How does a small protein grip a surface that is partly oily and partly charged? That is the problem posed by a mostly helical site on the CRISPR system Cms protein Csm2 from Veillonella, where hydrophobic side chains lie among acidic and basic ones. Every structure and binding outcome here comes from computation, and none from measurement.

Target sequence: MIQGKFNWDIDIVTKAEETIGRLRYNPKCKKTDEVFDVKYAQVRKILSSVVAIKNKLGVEQRKSKSFDKLPDSIAMEVRFLKTTFLYQAGRDKDYKYPIKSFIEDSQLVEMVECIGTDVKKFDMFCKYVEALVAFYKYRAVSVIADTNDTWNKNKPYNNQNYNQSNGNRR

Starting minibinder, 75 residues: SEEEYQRVKSELEDAAQNKSQLTAIYILGDYKKRSINSPDYSDDSRQIIKRLHSVLRILFRQKFYEDLGVAPGNN

In silico complex, binder last:
Amino acid sequence: MIQGKFNWDIDIVTKAEETIGRLRYNPKCKKTDEVFDVKYAQVRKILSSVVAIKNKLGVEQRKSKSFDKLPDSIAMEVRFLKTTFLYQAGRDKDYKYPIKSFIEDSQLVEMVECIGTDVKKFDMFCKYVEALVAFYKYRAVSVIADTNDTWNKNKPYNNQNYNQSNGNRR
Amino acid sequence: SEEEYQRVKSELEDAAQNKSQLTAIYILGDYKKRSINSPDYSDDSRQIIKRLHSVLRILFRQKFYEDLGVAPGNN
């Protein structure tokens, strides 16, 4: 914490948990994927972008042995994630800007700016994004169960197995 | 009951260790749904669920720290 850029010495597991913990409830929530005003699909899209780059890195590592630095092409794709995140934040028109707020609070842009060609920082970043998605699912499951505790005495059920049995996806 | 807590705790631990974090999340979520919808749902049930959430949170955090590894130097 001495240079003014993102400090990778912080506990990124706790950061991911706290970032998800600050998500705002969607007052119209009817489904697990819409419990928060940031939607699961939006968080998963961030993960998908990162995994795509990680997979490309894996291909390059198999071609040319293991190495400590990102190839220039991979590093360029990592830098482009900043543009992708800023675009998503900038096009957020929803009430109180939930996507913009999430991207800012999670510090995804700041993290990406500090990766450069450092393979270990890129790996930590990938793990952080995975943690964001996992904590999102954890919180969404928690809220659904609490909603059932307060709502559920007489409501009809229609899609109890929506997430697991019918092949529909969210 | 303490027996039910220990049974579900063991399921969470096994899933986190031998399957996946998502499997452990679904086990807890399914247990909560069945518990809340039971005619026997009580304050004891709520306490068991709180304790299981704490177990899952600890297991979740441990797995991510293990995946990160401790790097020599300033990390």
């Amino acid at each position: 914490m001495i240079q003014g850029k993102f400090n990778w010495d912080i506990d990124i597991v706790t950061k991911a948990e706290e970032t998800i913990g600050r998500l705002r409830y969607n007052p119209k929530c009817k489904k697990t994927d819409e419990v928060f005003d940031v939607k699961y699909a939006q968080v998963r899209k961030i993960l998908s972008s990162v995994v795509a780059i990680k997979n490309k890195l894996g291909v390059e590592q198999r071609k040319s042995k293991s190495f400590d630095k990102l190839p220039d092409s991979i590093a360029m794709e990592v830098r482009f994630l900043k543009t992708t995140f800023l675009y998503q934040a900038g096009r957020d028109k929803d009430y109180k800007y939930p996507i913009k707020s999430f991207i800012e609070d999670s510090q995804l842009v700041e993290m990406v700016e500090c990766i450069g060609t450092d393979v270990k920082k890129f790996d930590m970043f990938c793990k952080y994004v995975e943690a964001l998605v996992a904590f999102y699912k954890y919180r969404a499951v928690s809220v659904i169960a609490d909603t059932n505790d307060t709502w559920n005495k007489n409501k009809p059920y229609n899609n109890q197995n929506y997430n697991q049995s019918n092949g529909n996806r969210r | 009951s303490e027996e039910e807590y220990q049974r579900v705790k063991s399921e969470l631990e096994d899933a986190a260790q031998n399957k996946s974090q998502l499997t452990a999340i679904y086990i807890l979520g399914d247990y909560k749904k069945r518990s809340i919808n039971s005619p026997d749902y009580s304050d004891d049930s709520r306490q068991i669920i709180k304790r299981l959430h704490s177990v899952l949170r600890i297991l979740f955090r441990q797995k991510f720290y293990e995946d990160l590894g401790v790097a020599p130097g300033n990390n």

Each step edits the incumbent, the best binder so far.

## Step 1: Positions 46, 57, 67 and 68

The starting binder has no reliable pose, so its contacts are unknown. Does binding go down with tyrosine in place of Arg46, glutamate in place of Arg57, tyrosine in place of Asp67 and asparagine in place of Leu68, all in helix 3?

Result: Yes, predicted binding goes down. The pose remains uncertain and offers no explanation, and we keep the starting design.

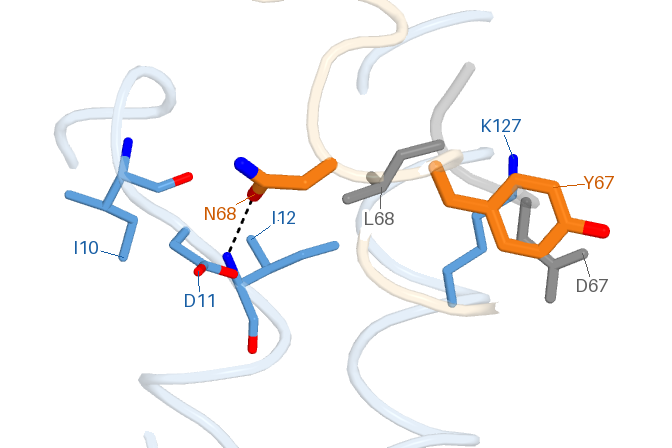
Binder Asn68 and Tyr67 (orange), with the old side chains overlaid (gray), are shown with target Asp11, Ile12 and Lys127 (blue). Throughout, dashed lines are the polar contacts of just the one model drawn; the text counts only contacts that most of the models share.

## Step 2: Positions 46, 53, 57 and 64

Staying on helix 3, is binding impaired by valine in place of Arg46, asparagine in place of His53, glutamine in place of Arg57 and serine in place of Phe64?

Result: Yes, it is predicted to be impaired, again without a dependable pose to interpret. These edits are dropped.

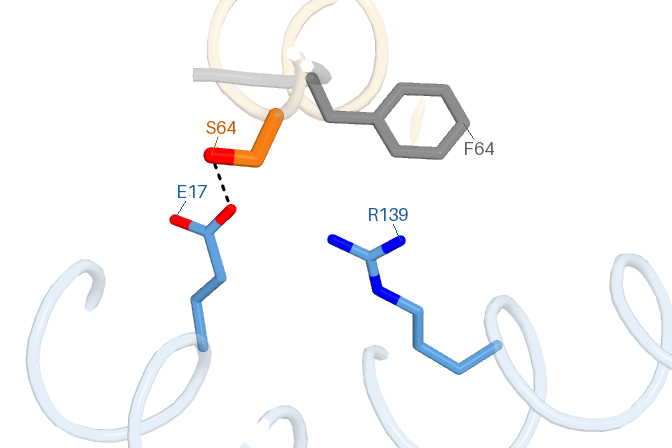
Binder Ser64, with Phe64 overlaid, is shown with target Glu17 and Arg139.

## Step 3: Positions 25, 60, 61 and 65

Take glutamate in place of Ile25 in helix 2, plus tryptophan in place of Phe60, asparagine in place of Arg61 and glutamine in place of Tyr65 in helix 3. Is this an upgrade?

Result: No, it is a computed downgrade. With no trustworthy contacts, we cannot say why. The starting design stays.

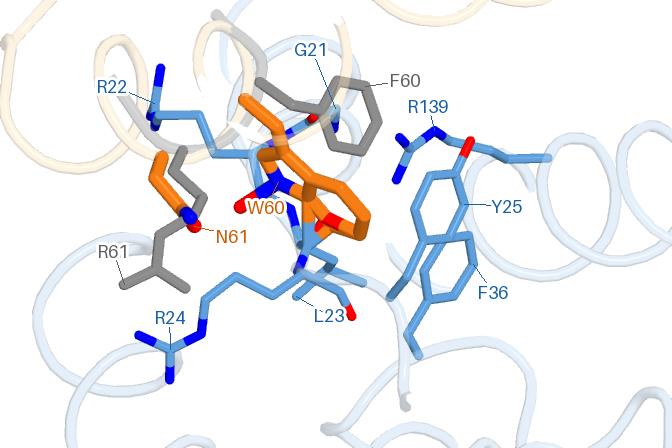
Binder Trp60 and Asn61, with the old residues overlaid, are shown with target Arg22, Tyr25 and Phe36.

## Step 4: Positions 53, 54, 60 and 74

Helix 3 receives glutamate in place of His53, alanine in place of Ser54 and isoleucine in place of Phe60, and the tail gets lysine in place of Asn74. Does binding fall?

Result: No, predicted binding rises greatly, making this the incumbent. A pose emerges in which binder Ile60 rests against target Phe135 and Tyr138. That tyrosine also makes a backbone hydrogen bond with binder Glu53 and grazes Ala54, while binder Lys74 has no lasting partner. Isoleucine may fit the aromatic pair better than phenylalanine, but no single edit can take the credit.

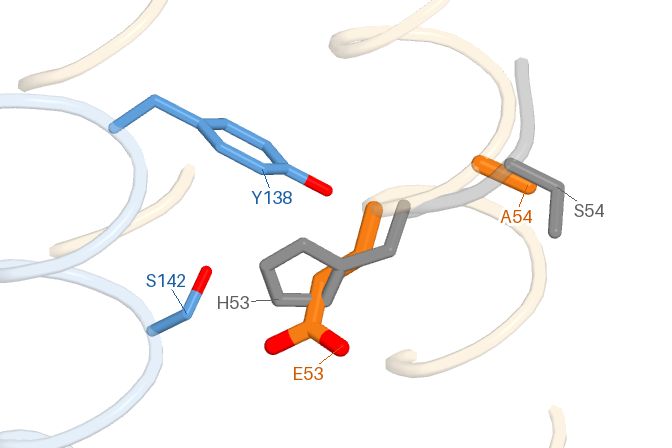
The binder's new Glu53 and Ala54 are shown with target Tyr138 and Ser142.

## Step 5: Position 64

Binder Phe64, in helix 3, lies against target Val13, Glu130, Ala131 and Ala134. Is binding impaired by alanine in place of Phe64?

Result: Yes, severely in the prediction, and the pose becomes unreliable. The target's two small alanines probably leave room for a ring, which a methyl group cannot fill. Phe64 stays.

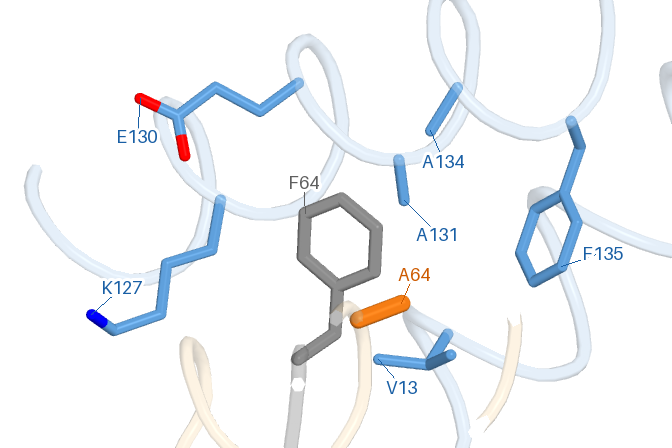
Alanine in place of binder Phe64 is shown with target Val13, Glu130, Ala131 and Ala134.

## Step 6: Positions 21, 53, 60 and 68

Binder Gln21 grazes target Ala134, and binder Leu68 nestles against target Ile12, Met124 and Lys127. Binder Glu53 and Ile60 both meet target Tyr138. Do phenylalanine in place of Gln21, aspartate in place of Glu53 and glutamate in place of both Ile60 and Leu68 make an upgrade?

Result: No, they make a large predicted downgrade, with no settled pose, and are discarded. Burying charges at two hydrophobic contacts is a plausible cause, though the other edits may contribute.

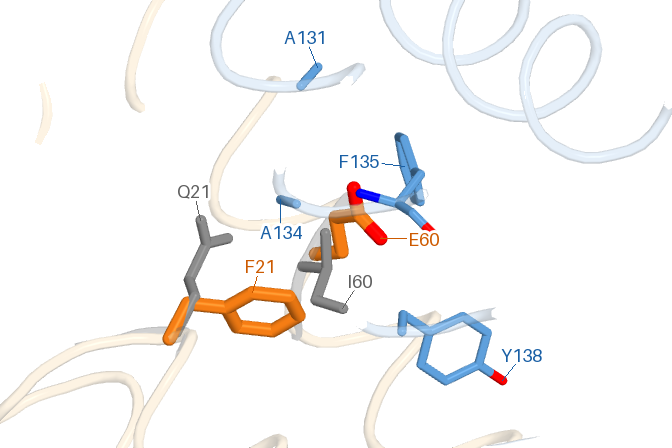
The binder's new Glu60 and Phe21, laid onto the earlier pose, are shown with target Ala134, Phe135 and Tyr138.

## Step 7: Position 21

Consider that light contact between helix 2 and target Ala134 alone. Does binding drop with isoleucine in place of Gln21?

Result: No, computed binding climbs sharply, and we have a new incumbent. Ile21 still only brushes the alanine, so its contact hardly explains the gain. Elsewhere, binder Ile36 and Glu53 reach target Asp149 and Ser142 respectively, while binder Arg57 stops packing against target Glu17. Perhaps the helices sit better overall.

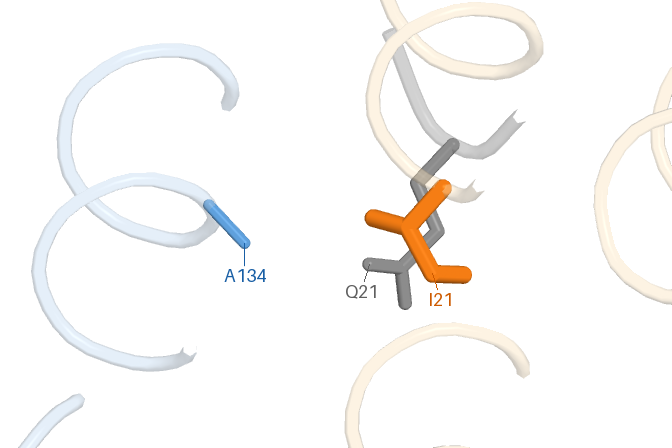
Isoleucine in place of binder Gln21 is shown with target Ala134.

## Step 8: Position 67

Binder Asp67, in helix 3, leans on target Lys127, near the like charge of target Glu130. Is binding impaired by glutamate in place of Asp67?

Result: No, modelled binding is preserved, and the incumbent stands. The pose shifts, but the longer acid keeps both neighbours, and presumably the same balance of attraction and repulsion.

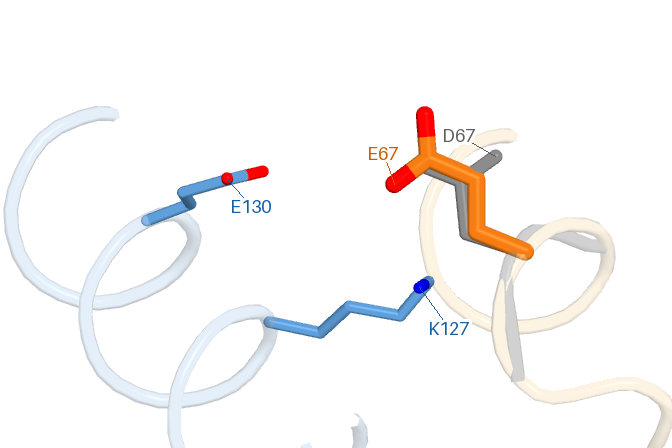
Binder Glu67, with Asp67 overlaid, is shown with target Lys127 and Glu130.

## Step 9: Position 21

Binder Ile21 just reaches target Ala134. Is phenylalanine in place of Ile21 an upgrade?

Result: No, it is a steep predicted downgrade, so Ile21 remains. The ring only skims the alanine, and the pose moves. Despite new polar contacts elsewhere, binder Ile25 leaves target Ala134, and binder Lys32 loses its hydrogen bond to the backbone of target Val141. Shape seems to matter here beyond hydrophobicity.

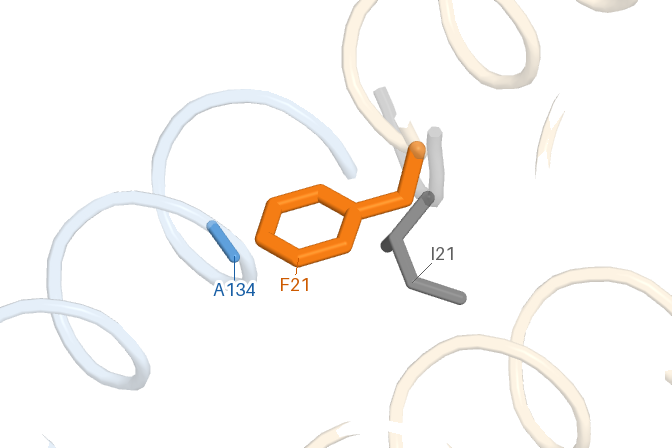
Phenylalanine in place of binder Ile21 is shown with target Ala134.

## Step 10: Position 37

Binder Asn37, in helix 2, makes glancing contact with target Lys153. Does binding go down with tyrosine in place of Asn37?

Result: No, predicted binding stays level, and the edit is not kept. Tyrosine merely brushes target Asn148, Asn152 and Lys155, suggesting a peripheral position.

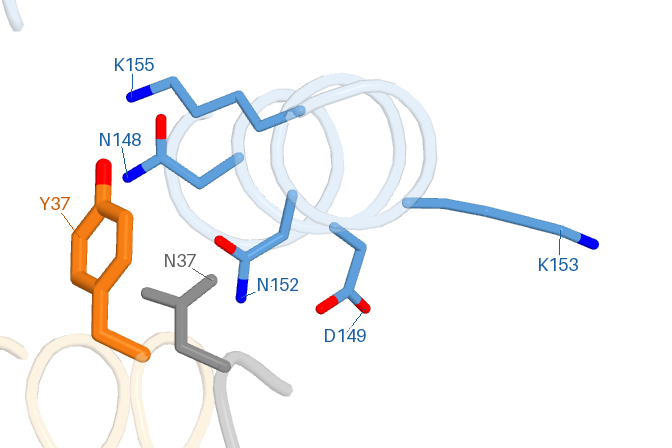
Tyrosine in place of binder Asn37 is shown with target Asn148, Asn152, Lys153 and Lys155.

## Step 11: Position 61

Binder Arg61, in helix 3, presses against target Val13 and Phe135, hydrogen bonds to Thr14 and forms a salt bridge with Glu17. Is binding impaired by serine in place of Arg61?

Result: Yes, computed binding is badly impaired, so Arg61 stays. Serine scarcely reaches target Val13, and the pose shifts. Arginine probably does two jobs, packing with its long stem and pairing with its charged tip.

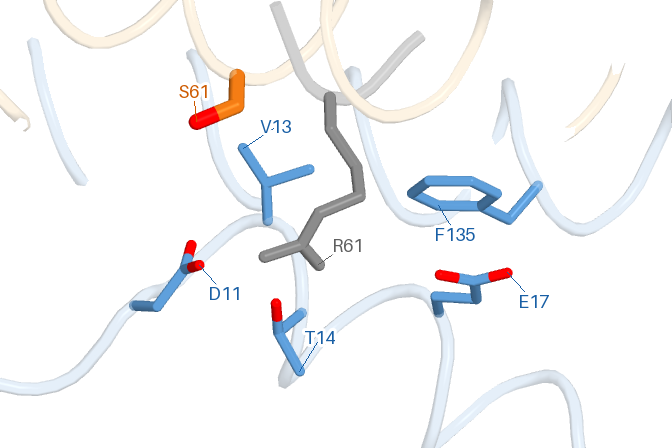
Serine in place of binder Arg61 is shown with target Val13, Thr14, Glu17 and Phe135.

## Step 12: Position 67

Recall binder Asp67, beside target Lys127 and Glu130. Is tryptophan in place of Asp67 an upgrade?

Result: No, the prediction is a sideways move, and the incumbent holds. Tryptophan lies against both residues and adds a backbone hydrogen bond with the lysine, while binder Ile36 parts from target Asp149. Gains and losses may cancel.

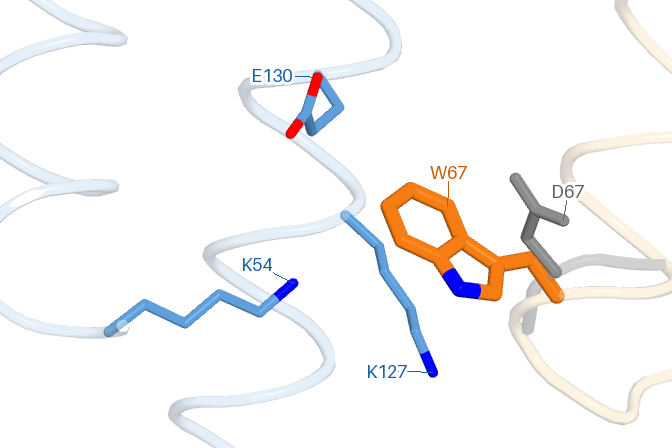
Tryptophan in place of binder Asp67 is shown with target Lys54, Lys127 and Glu130.

## Step 13: Positions 25, 60, 64 and 65

Binder Ile25 contacts target Ala134, Lys137, Tyr138 and Val141, and binder Tyr65 meets target Asp11, Val13 and Thr14. Binder Ile60 and Phe64 cover the hydrophobic patch around target Phe135. Does binding fall with valine in place of Ile25, glutamate in place of Ile60, tyrosine in place of Phe64 and arginine in place of Tyr65?

Result: Yes, predicted binding falls a long way, no reliable pose survives, and the edits are dropped. Glutamate at 60 is again a suspect, but is never tested alone.

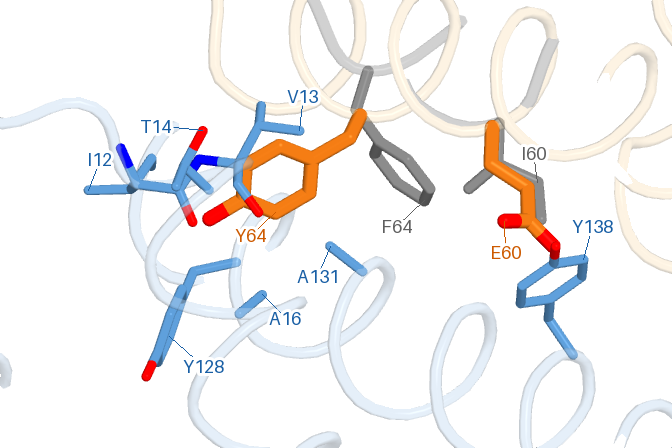
The binder's new Tyr64 and Glu60, laid onto the earlier pose, are shown with target Val13, Ala131 and Tyr138.

## Step 14: Position 65

Binder Tyr65 hydrogen bonds to target Asp11 and Thr14 while resting on Asp11 and Val13. Is binding impaired by lysine in place of Tyr65?

Result: Yes, modelled binding suffers heavily, and Tyr65 stays. Lysine still touches target Val13, and both it and binder Arg61 form salt bridges with target Asp11. These apparently cannot replace the ring and its hydrogen bonds.

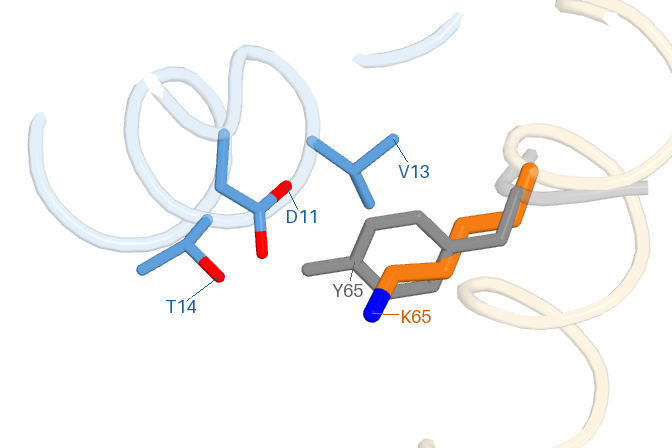
Lysine in place of binder Tyr65 is shown with target Asp11, Val13 and Thr14.

## Step 15: Position 26

Binder Tyr26, in helix 2, has no consistent contact with the target. Is aspartate in place of Tyr26 an upgrade?

Result: Yes, it is a predicted upgrade and becomes the incumbent. Asp26 forms a salt bridge with target Lys137. Binder Leu22 now meets target Ala134, and binder Lys32 and Lys33 meet target Ile144, though Lys32 leaves target Ala145. The charge pair likely helps seat helix 2.

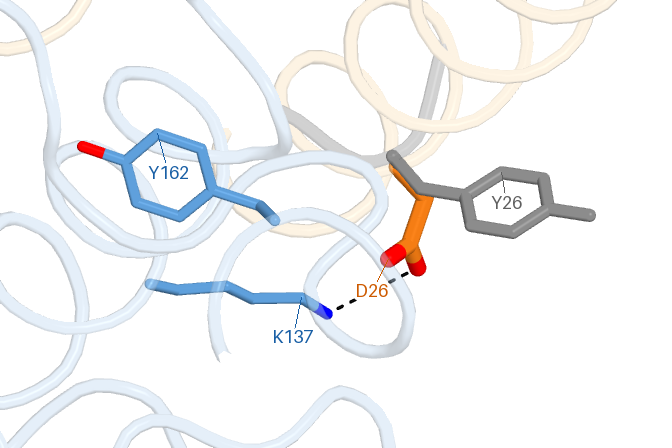
Aspartate in place of binder Tyr26 is shown with target Lys137 and Tyr162.

## Step 16: Position 53

Binder Glu53 makes a backbone hydrogen bond with target Tyr138. Does binding drop with glutamine in place of Glu53?

Result: No, computed binding stays level, and Glu53 is retained. Glutamine keeps the bond and touches target Ser142, so the charge appears dispensable.

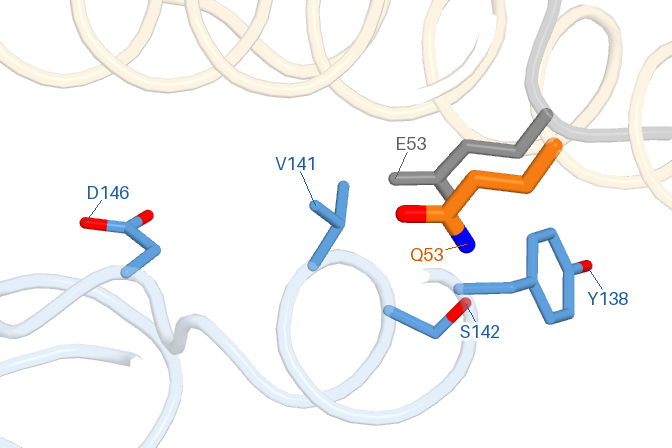
Glutamine in place of binder Glu53 is shown with target Tyr138 and Ser142.

## What does this target want?

The best design comes from step 15 and is predicted to bind far better than the start. It carries forward Ile21, Asp26, Glu53, Ala54, Ile60 and Lys74.

Final sequence: SEEEYQRVKSELEDAAQNKSILTAIDILGDYKKRSINSPDYSDDSRQIIKRLEAVLRILIRQKFYEDLGVAPGKN

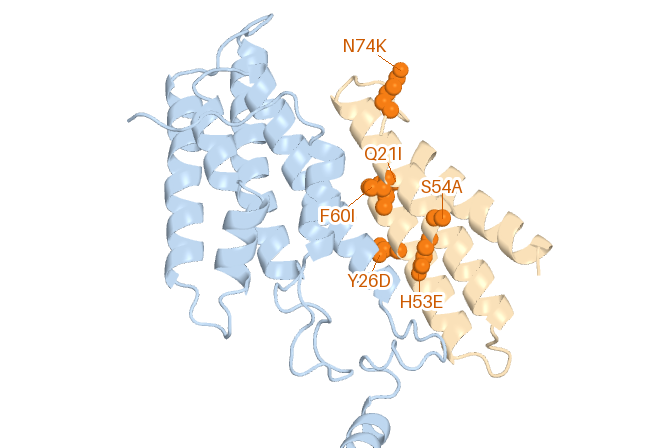
The final complex shows the target in pale blue and the binder in pale orange, with side chains changed from the start as orange spheres.

The predictions favor a hydrophobic binder face, made of Ile25, Ile60, Phe64 and Leu68, over the target's Ile12, Val13, Ala134, Phe135 and Tyr138. Single edits make the strongest case for a large ring at binder position 64, arginine at 61 reaching target Glu17, and tyrosine at 65 bonding to target Asp11 and Thr14. On helix 2, they favor isoleucine at 21 and an acid at 26 facing target Lys137.

Binder positions 37, 53 and 67 tolerate the single edits tried. The predictions argue against shrinking 61 or 64, phenylalanine at 21 and lysine at 65. Less certainly, since the evidence comes from combined edits, they also disfavor acids at 60 and 68.